A binder for this site on the DUF6894 domain-containing protein of Rhizobium rosettiformans faced two kinds of chemistry at once. Nonpolar side chains, which favor burial, lay among acidic ones, which need water or a polar partner, on a surface built from loops, strands and helices.

The target sequence was: MFYFDIRTEVCTIPDVEGIFMPTADHAIREAQLAARDMVIEAIMRETAIDGTTIEVRDEAGNIVEAVPLTSVIKFGHPHSASGT

The starting binder, a nanobody, was: QVQLQESGGGLVQAGGSLRLSCATSTHTSSTYDMAWFRQAPGKEREFVAVLLAKSGSTDYANSVKNRFTISRDNAKNTVYLQMNSLKPEDTAVYYCAAWEAGRHPGKAALFINWGQGTQVTVSS

Backbone model:
């Protein structure tokens, strides 16, 4: 059982029901997918992504991963110069 | 986007009771999870209670468990927070909050709609 709390700059919204996932890696992947959905919605609503983070918590209450919404955004970068 | 308006705040003595109301601009019974948060001066806004739209389940912060009850009257488009056995540390601005229910397997709130807040002051 894993829980997906939403931490914002104002508050934390606890996930009170949770969902079964076989492993922590599955739960982390689901948090990344949720973060992508939240970023898409923020773009559609023209709202800022104000440091919002999904905190993946196990049944013992341990945070197994934190997924900032910005972490799921990939930007292009200049081709790196090869080292000599 | 749902609009929220709190009412029912005021001054009450320790041990007393107060019921807060949150009027919603639309029906919320299957669409929005409804919650109460509170913020004391100089503190972060903290979770108080939630009512889940789809399951009807409720949950509470440990500090208010067995003293506060969240409920909904769908005919009136209103969510309530019944506060009993009030303590001075319950003094805060109370905010009604809503977010779209059931959008993701994690059931995480994507965007929070906030009310304006209502002051609750508990005197010792």
């Amino acid at each position: 059982m894993f829980y997906f709390d939403i931490r914002t700059e104002v508050c934390t919204i606890p996930d009170v029901e949770g969902i079964f996932m076989p492993t922590a890696d599955h739960a982390i992947r689901e948090a990344q997918l949720a973060a992508r959905d939240m970023v898409i919605e923020a773009i559609m609503r023209e709202t800022a992504i104000d440091g919002t983070t999904i905190e993946v918590r196990d049944e013992a209450g341990n945070i197994v991963e934190a997924v900032p919404l910005t972490s799921v955004i990939k930007f292009g970068h200049p081709h790196s110069a090869s080292g000599t | 986007q749902v609009q929220l308006q709190e009412s029912g705040g005021g001054l009450v003595q320790a041990g007393g009771s107060l019921r807060l109301s949150c009027a919603t601009s639309t029906h919320t019974s299957s669409t929005y999870d409804m919650a109460w948060f509170r913020q004391a001066p100089g503190k972060e806004r903290e979770f108080v209670a939630v009512l889940l739209a789809k399951s009807g389940s409720t949950d509470y912060a440990n500090s208010v468990k067995n003293r506060f009850t969240i409920s909904r009257d769908n005919a009136k488009n209103t969510v309530y927070l019944q506060m009993n056995s009030l303590k001075p540390e319950d003094t805060a601005v109370y905010y009604c909050a809503a977010w779209e229910a059931g959008r993701h397997p994690g059931k995480a709130a994507l965007f929070i709609n906030w009310g304006q807040g209502t002051q609750v002051t508990v005197s010792s």

All structures and outcomes here were computed predictions, untested by experiment. Residues are numbered sequentially along each chain, not by an antibody convention.

At the outset, the binder's second complementarity-determining region (CDR2) met target Val16 and Glu17, while its framework rested on target Val10, Cys11 and Pro14. CDR3 reached target Ile13 and the helical residues Ala34, Met38, Glu41, Ala42 and Arg45. Each design was made from, and compared with, the current lead, initially this nanobody.

When leucine 52 to phenylalanine and glycine 106 to serine were engineered into the binder, it became a far looser predicted partner. Leu52 in CDR2 had rested against target Val16 and Glu17, whereas Gly106 in CDR3 had no stable contact. The mutant could not be placed reliably on the target, and this pairing alone could not show which mutation was responsible.

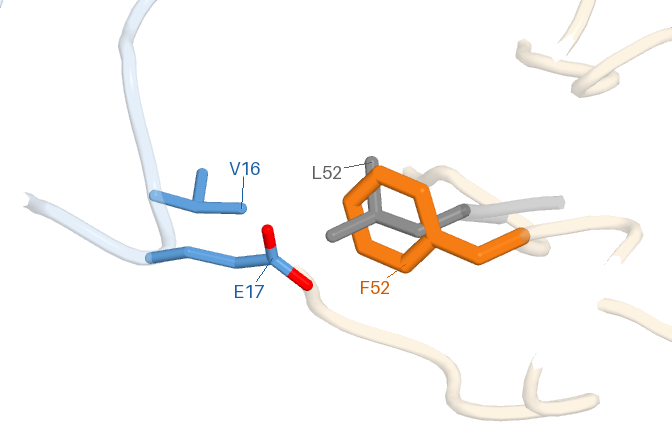
Leucine 52 to phenylalanine is shown with the old side chain in gray, the new one in orange, and target Val16 and Glu17 in blue. The close-ups each come from a single predicted structure, whose polar contacts are dashed; only those that persist from model to model count as bonds in the text.

Evaluating glutamate 100 to tryptophan suggested poorer binding. Glu100 in CDR3 had formed a salt bridge with target Arg45, and the neutral indole found no lasting partner. Losing the charge pair probably outweighed the new contacts of binder Pro105 with target Ile19 and binder Leu110 with target Glu41.

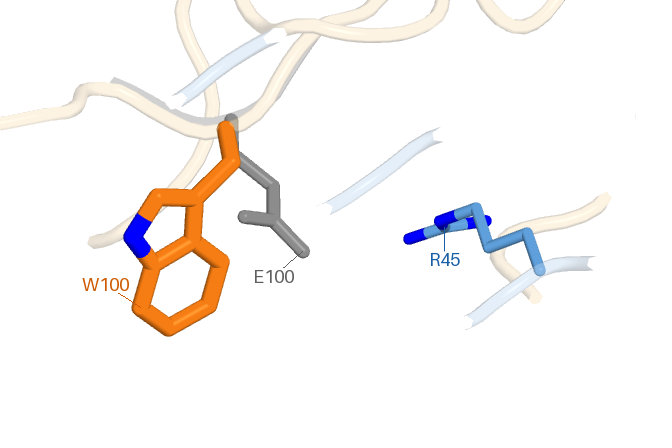
Glutamate 100 to tryptophan is shown beside target Arg45.

The design combining leucine 52 to arginine with phenylalanine 111 to leucine behaved as a compromised binder in the predictions. Arg52 gave up target Val16 but formed salt bridges with Asp15 and Glu17. In CDR3, Phe111 had covered target Glu41, Ala42 and Arg45, while the smaller leucine met Arg45 and Thr47. Reduced coverage of the helix may have been the cost, although the two mutations were not separated.

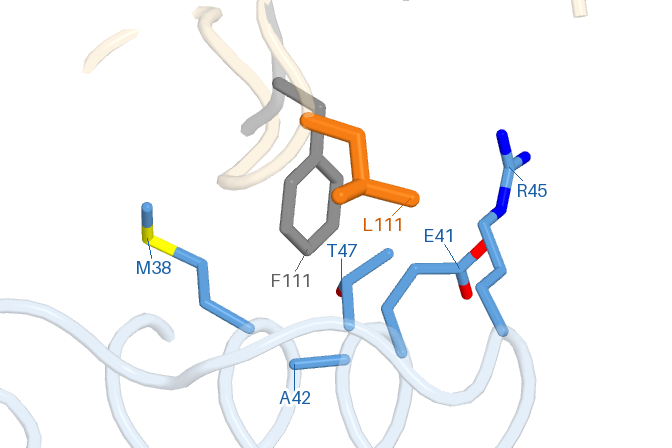
Phenylalanine 111 to leucine is shown with target Met38, Glu41, Ala42, Arg45 and Thr47.

The binder was next modified through leucine 52 to phenylalanine alone, and its predicted affinity fell steeply. Where leucine had fitted against target Val16 and Glu17, there was again no dependable bound arrangement. This mutation was therefore sufficient for a large loss without Ser106, perhaps because a rigid ring could not fit where the branched chain had.

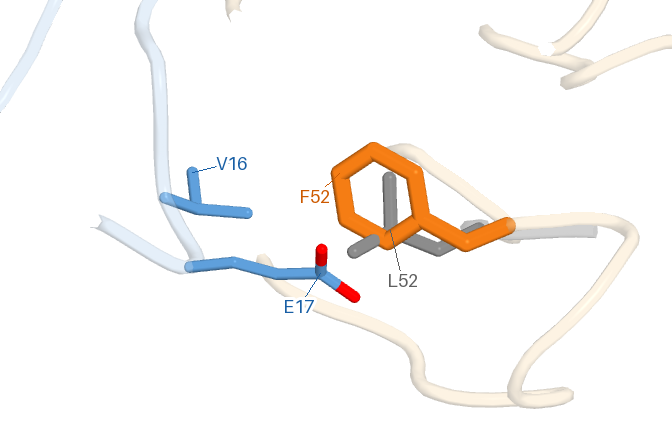
Leucine 52 to phenylalanine is shown near target Val16 and Glu17.

With glycine 106 to alanine built in, the binder was predicted to be an essentially unchanged partner. The added methyl group reached target Ile54, binder His104 gained a hydrogen bond to target Glu30, and binder Pro105 met target Ile19. These additions brought no clear benefit, for reasons the contacts did not reveal, and the starting nanobody remained the current lead.

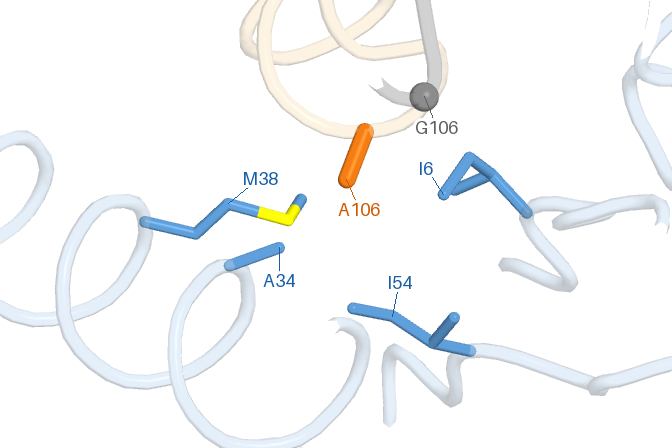
Glycine 106 to alanine is shown with target Ile6, Ala34, Met38 and Ile54, the old binder overlaid on the new pose.

Assessing aspartate 59 to tryptophan suggested better binding. Asp59 in CDR2 had touched only target Val16, but the indole spread across both Val16 and Glu17. A broad ring can cover a valine together with the methylene groups of a glutamate, and the mutation also removed a negative charge near an acidic loop. Either effect may have helped. This design became the current lead, carrying Trp59 forward.

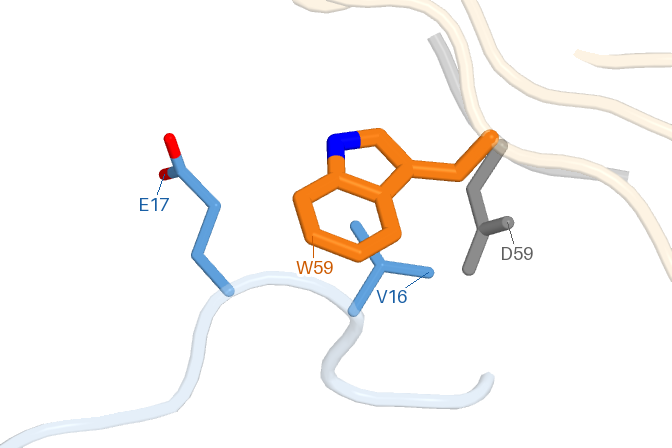
Aspartate 59 to tryptophan is shown beside target Val16 and Glu17.

The design with leucine 52 to tryptophan and leucine 110 to isoleucine was modelled as a severely compromised binder. Trp52 kept target Val16 but lost Glu17, and binder Val50 lost its contact with Val16. In CDR3, Leu110 had lain against target Met38 and Leu69, whereas isoleucine only grazed Met38. Binder Glu100 regained its bridge to target Arg45 but approached the like charge of Glu41. The result was consistent with rings fitting poorly at 52, though Ile110 could have contributed.

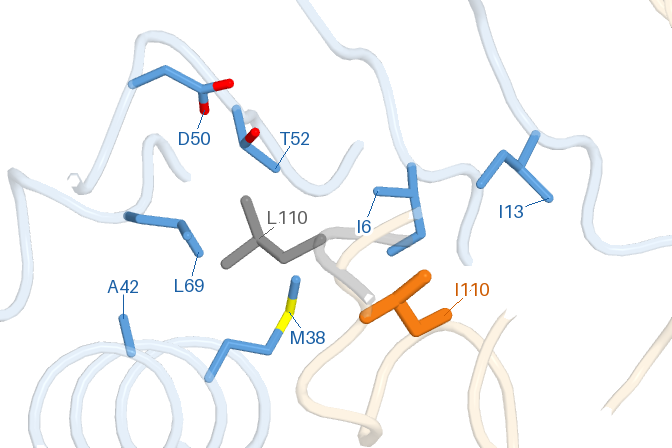
Leucine 110 to isoleucine is shown among target residues including Met38, Ala42, Thr52 and Leu69.

When the binder was altered through arginine 103 to asparagine, its computed affinity held steady. Neither side chain at this CDR3 position engaged the target consistently, which probably explained the indifference. Gains elsewhere, including binder Pro105 against target Phe4 and binder Phe111 against target Thr47, made no evident difference, and Arg103 was retained.

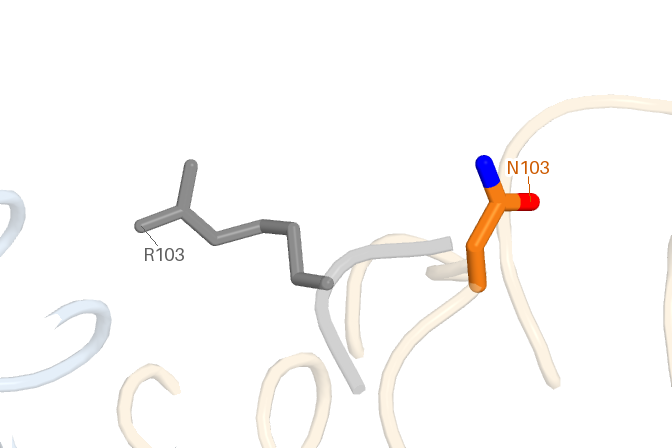
Arginine 103 to asparagine is shown with the old binder overlaid on the new pose and no target residue near enough to draw.

Once histidine 104 to phenylalanine and lysine 107 to phenylalanine were introduced into CDR3, the binder was predicted to be a tighter partner. In the current lead, His104 had lacked a stable contact and Lys107 had only brushed target Met38. Phe104 now nestled among target Phe4, Ile6, Ile19 and Ala34, while Phe107 lay along the target helix at Ala34, Asp37 and Met38.

Binder Arg103 also gained a salt bridge to target Asp37, and binder Ser57 a hydrogen bond to target Glu17, although binder Leu110 left target Met38. Burial of nonpolar surface was the likely benefit, but neither ring could be credited separately. Both joined Trp59 in the current lead.

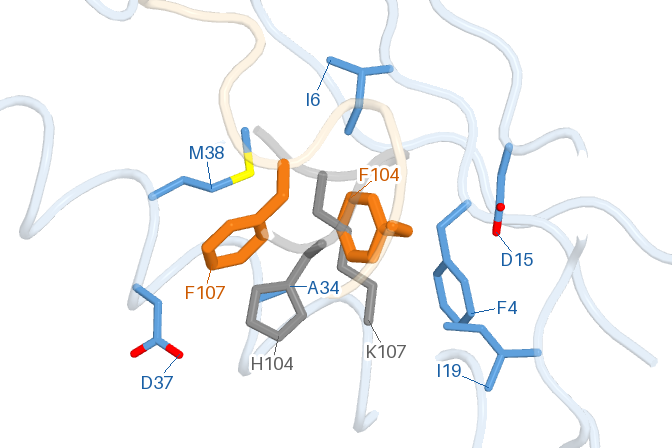
Histidine 104 to phenylalanine and lysine 107 to phenylalanine are shown with target residues including Phe4, Ile6, Ile19, Ala34, Asp37 and Met38.

Modelling tryptophan 59 to lysine pointed to poorer binding. Lysine kept the contact with target Val16 but not Glu17, and the hydrogen bond from binder Ser57 to that glutamate disappeared. No salt bridge formed, so a positive charge near the acidic loop was apparently no substitute for the ring's broad face.

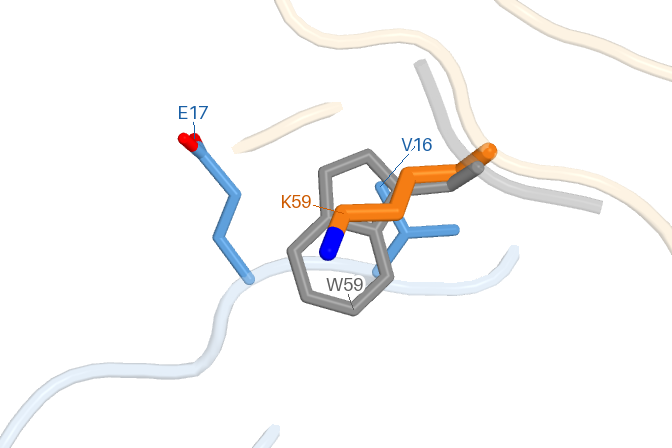
Tryptophan 59 to lysine is shown beside target Val16 and Glu17.

The design bearing arginine 103 to glycine and glycine 106 to leucine behaved as a weaker binder in the calculations. Glycine forfeited the salt bridges from Arg103 to target Glu30 and Asp37, while Leu106, despite its bulk, merely skimmed target Ile6. Binder Phe104 lost Ile6, and binder Ser55 and Ser57 lost their hydrogen bonds to target Glu17. Lost charge pairing, crowding within CDR3, or both could have outweighed the new packing against target Ile13 and Met38.

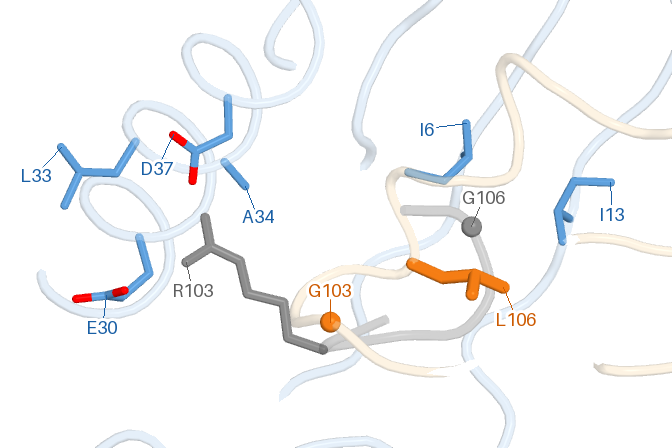
Arginine 103 to glycine and glycine 106 to leucine are shown with target residues including Ile6, Ile13, Glu30 and Asp37.

The binder was then changed through serine 57 to alanine, and its expected affinity stayed about level. Removing this CDR2 hydroxyl reduced a hydrogen bond with target Glu17 to a glancing touch. The bond seemed to be worth little, as is common where water can replace a polar partner. The current lead kept Ser57.

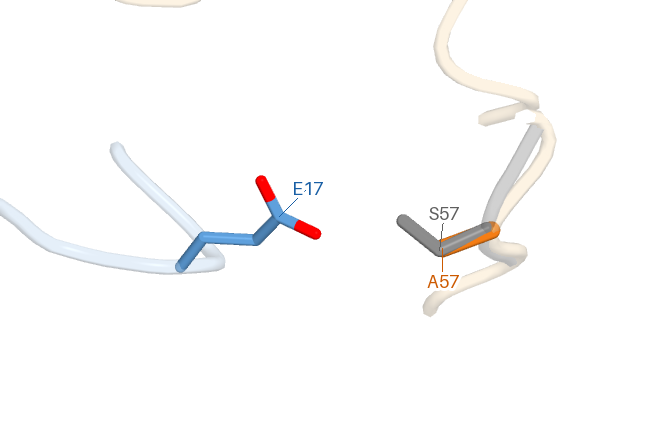
Serine 57 to alanine is shown beside target Glu17.

With tryptophan 59 to aspartate engineered in, the target was predicted to find the binder a looser partner. The restored aspartate reached target Val16 but not Glu17. Binder Phe47 also lost Val16, and binder Ser57 lost its hydrogen bond. This reversion indicated that tryptophan still mattered after CDR3 had changed.

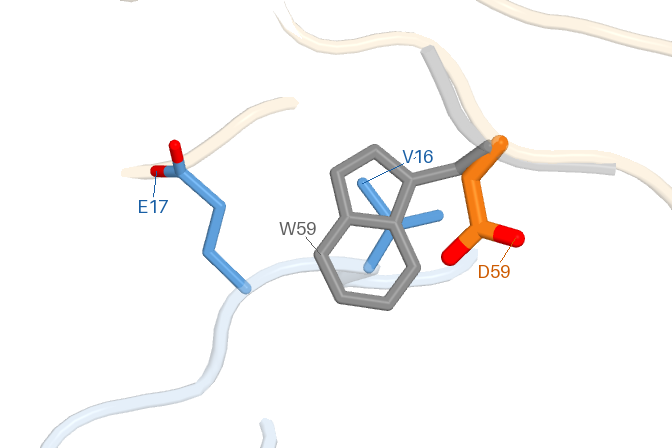
Tryptophan 59 to aspartate is shown with target Val16 and Glu17.

Evaluating leucine 52 to arginine on its own suggested unchanged binding. Arginine traded contact with target Val16 for a salt bridge to Glu17, apparently an even exchange, and its flexible chain may have adapted where rings could not. This cast suspicion on Leu111 in the earlier pairing, although the surrounding binder now differed. Leu52 stayed in the current lead.

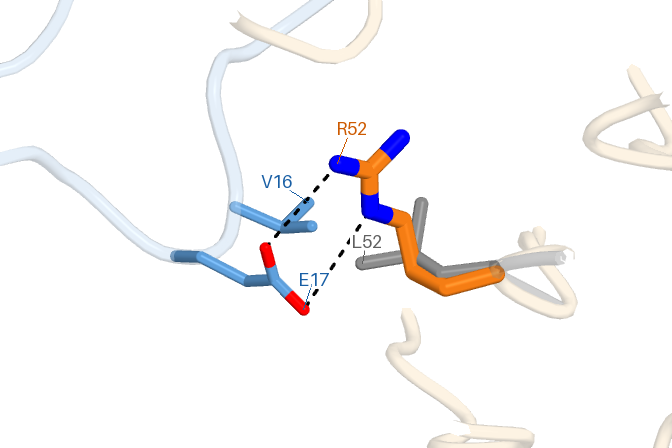
Leucine 52 to arginine is shown near target Val16 and Glu17.

The design joining arginine 103 to proline with glycine 106 to tyrosine emerged as a poorer predicted binder. Gly106 had made only faint contacts, whereas Tyr106 pressed against target Ile6, Pro14 and Asp15 and hydrogen-bonded to the Pro14 backbone. Pro103, however, lost the bridges to target Glu30 and Asp37, binder Ser55 and Ser57 released target Glu17, and binder Phe47 left target Val16. The tyrosine's contacts apparently could not repay these combined losses.

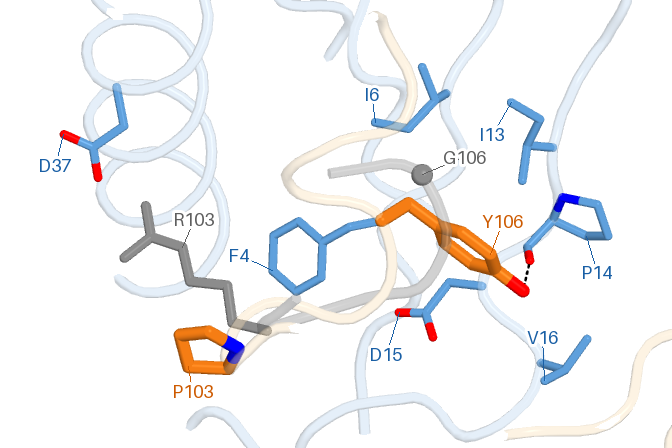
Arginine 103 to proline and glycine 106 to tyrosine are shown with target residues including Ile6, Pro14, Asp15 and Asp37.

When the binder was modified through phenylalanine 107 to serine and leucine 110 to methionine, its modelled affinity fell. Phe107 had covered target Ala34, Asp37 and Met38, but the small, polar serine scarcely reached Ile6 and Met38. Met110 kept target Leu69 and exchanged Thr52 for Met38 and Ala42. Uncovering the helix was a plausible cause, though methionine's own effect was not isolated.

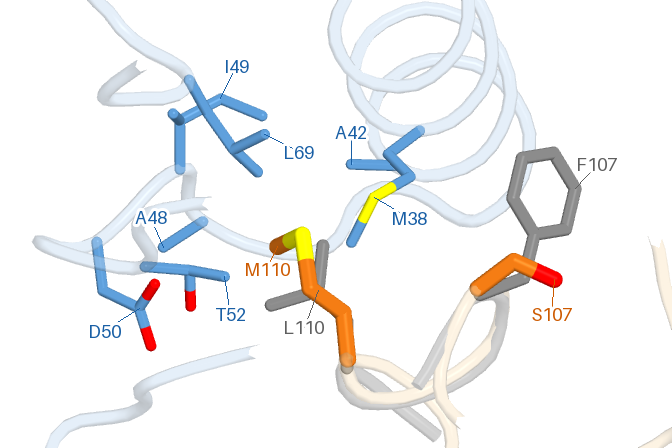
Phenylalanine 107 to serine and leucine 110 to methionine are shown with target residues including Met38, Ala42, Thr52 and Leu69.

The best design overall carried aspartate 59 to tryptophan, histidine 104 to phenylalanine and lysine 107 to phenylalanine. It was predicted to bind far better than the starting nanobody, with moderate confidence in the modelled interface.

Its sequence was: QVQLQESGGGLVQAGGSLRLSCATSTHTSSTYDMAWFRQAPGKEREFVAVLLAKSGSTWYANSVKNRFTISRDNAKNTVYLQMNSLKPEDTAVYYCAAWEAGRFPGFAALFINWGQGTQVTVSS

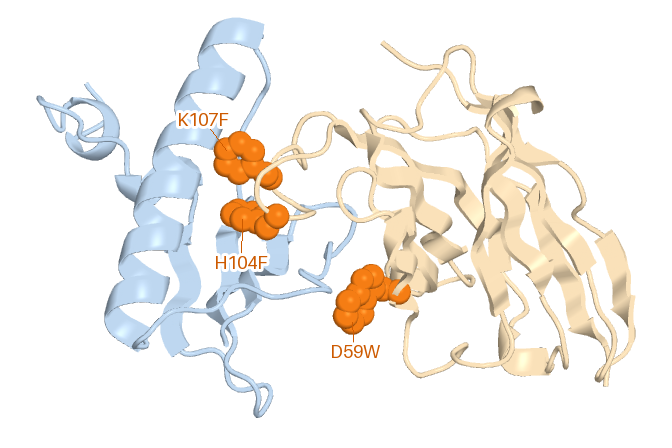
The whole final complex is shown with the target in pale blue, the binder in pale orange, and the side chains that differ from the start as orange spheres.

Taken together, the predictions favored well-placed aromatic surface bordered by complementary charge. Over target Val16 and Glu17, they preferred tryptophan at binder position 59 to either aspartate or lysine, with leucine or arginine at 52. In CDR3, they favored Phe104 and Phe107 as a pair, covering the target's nonpolar patch at Phe4, Ile6 and Ile19 and the helix from Ala34 to Met38. They also favored keeping binder Glu100 opposite target Arg45 and, on the weaker evidence of paired mutations, binder Arg103 opposite target Glu30 and Asp37, along with the binder's nonpolar Leu110 and Phe111. Binder Phe37, Arg45, Phe47, Trp99, Ile112 and Trp114 held the target loop from Val10 to Pro14 but were never varied.

The clearest thing to avoid was phenylalanine, and probably tryptophan, at binder position 52. Glycine or alanine sufficed at 106, while bulkier residues there appeared only in poorer designs that also lacked Arg103. The hydrogen bond from binder Ser57 was dispensable, and extra contacts did not by themselves ensure better predicted binding.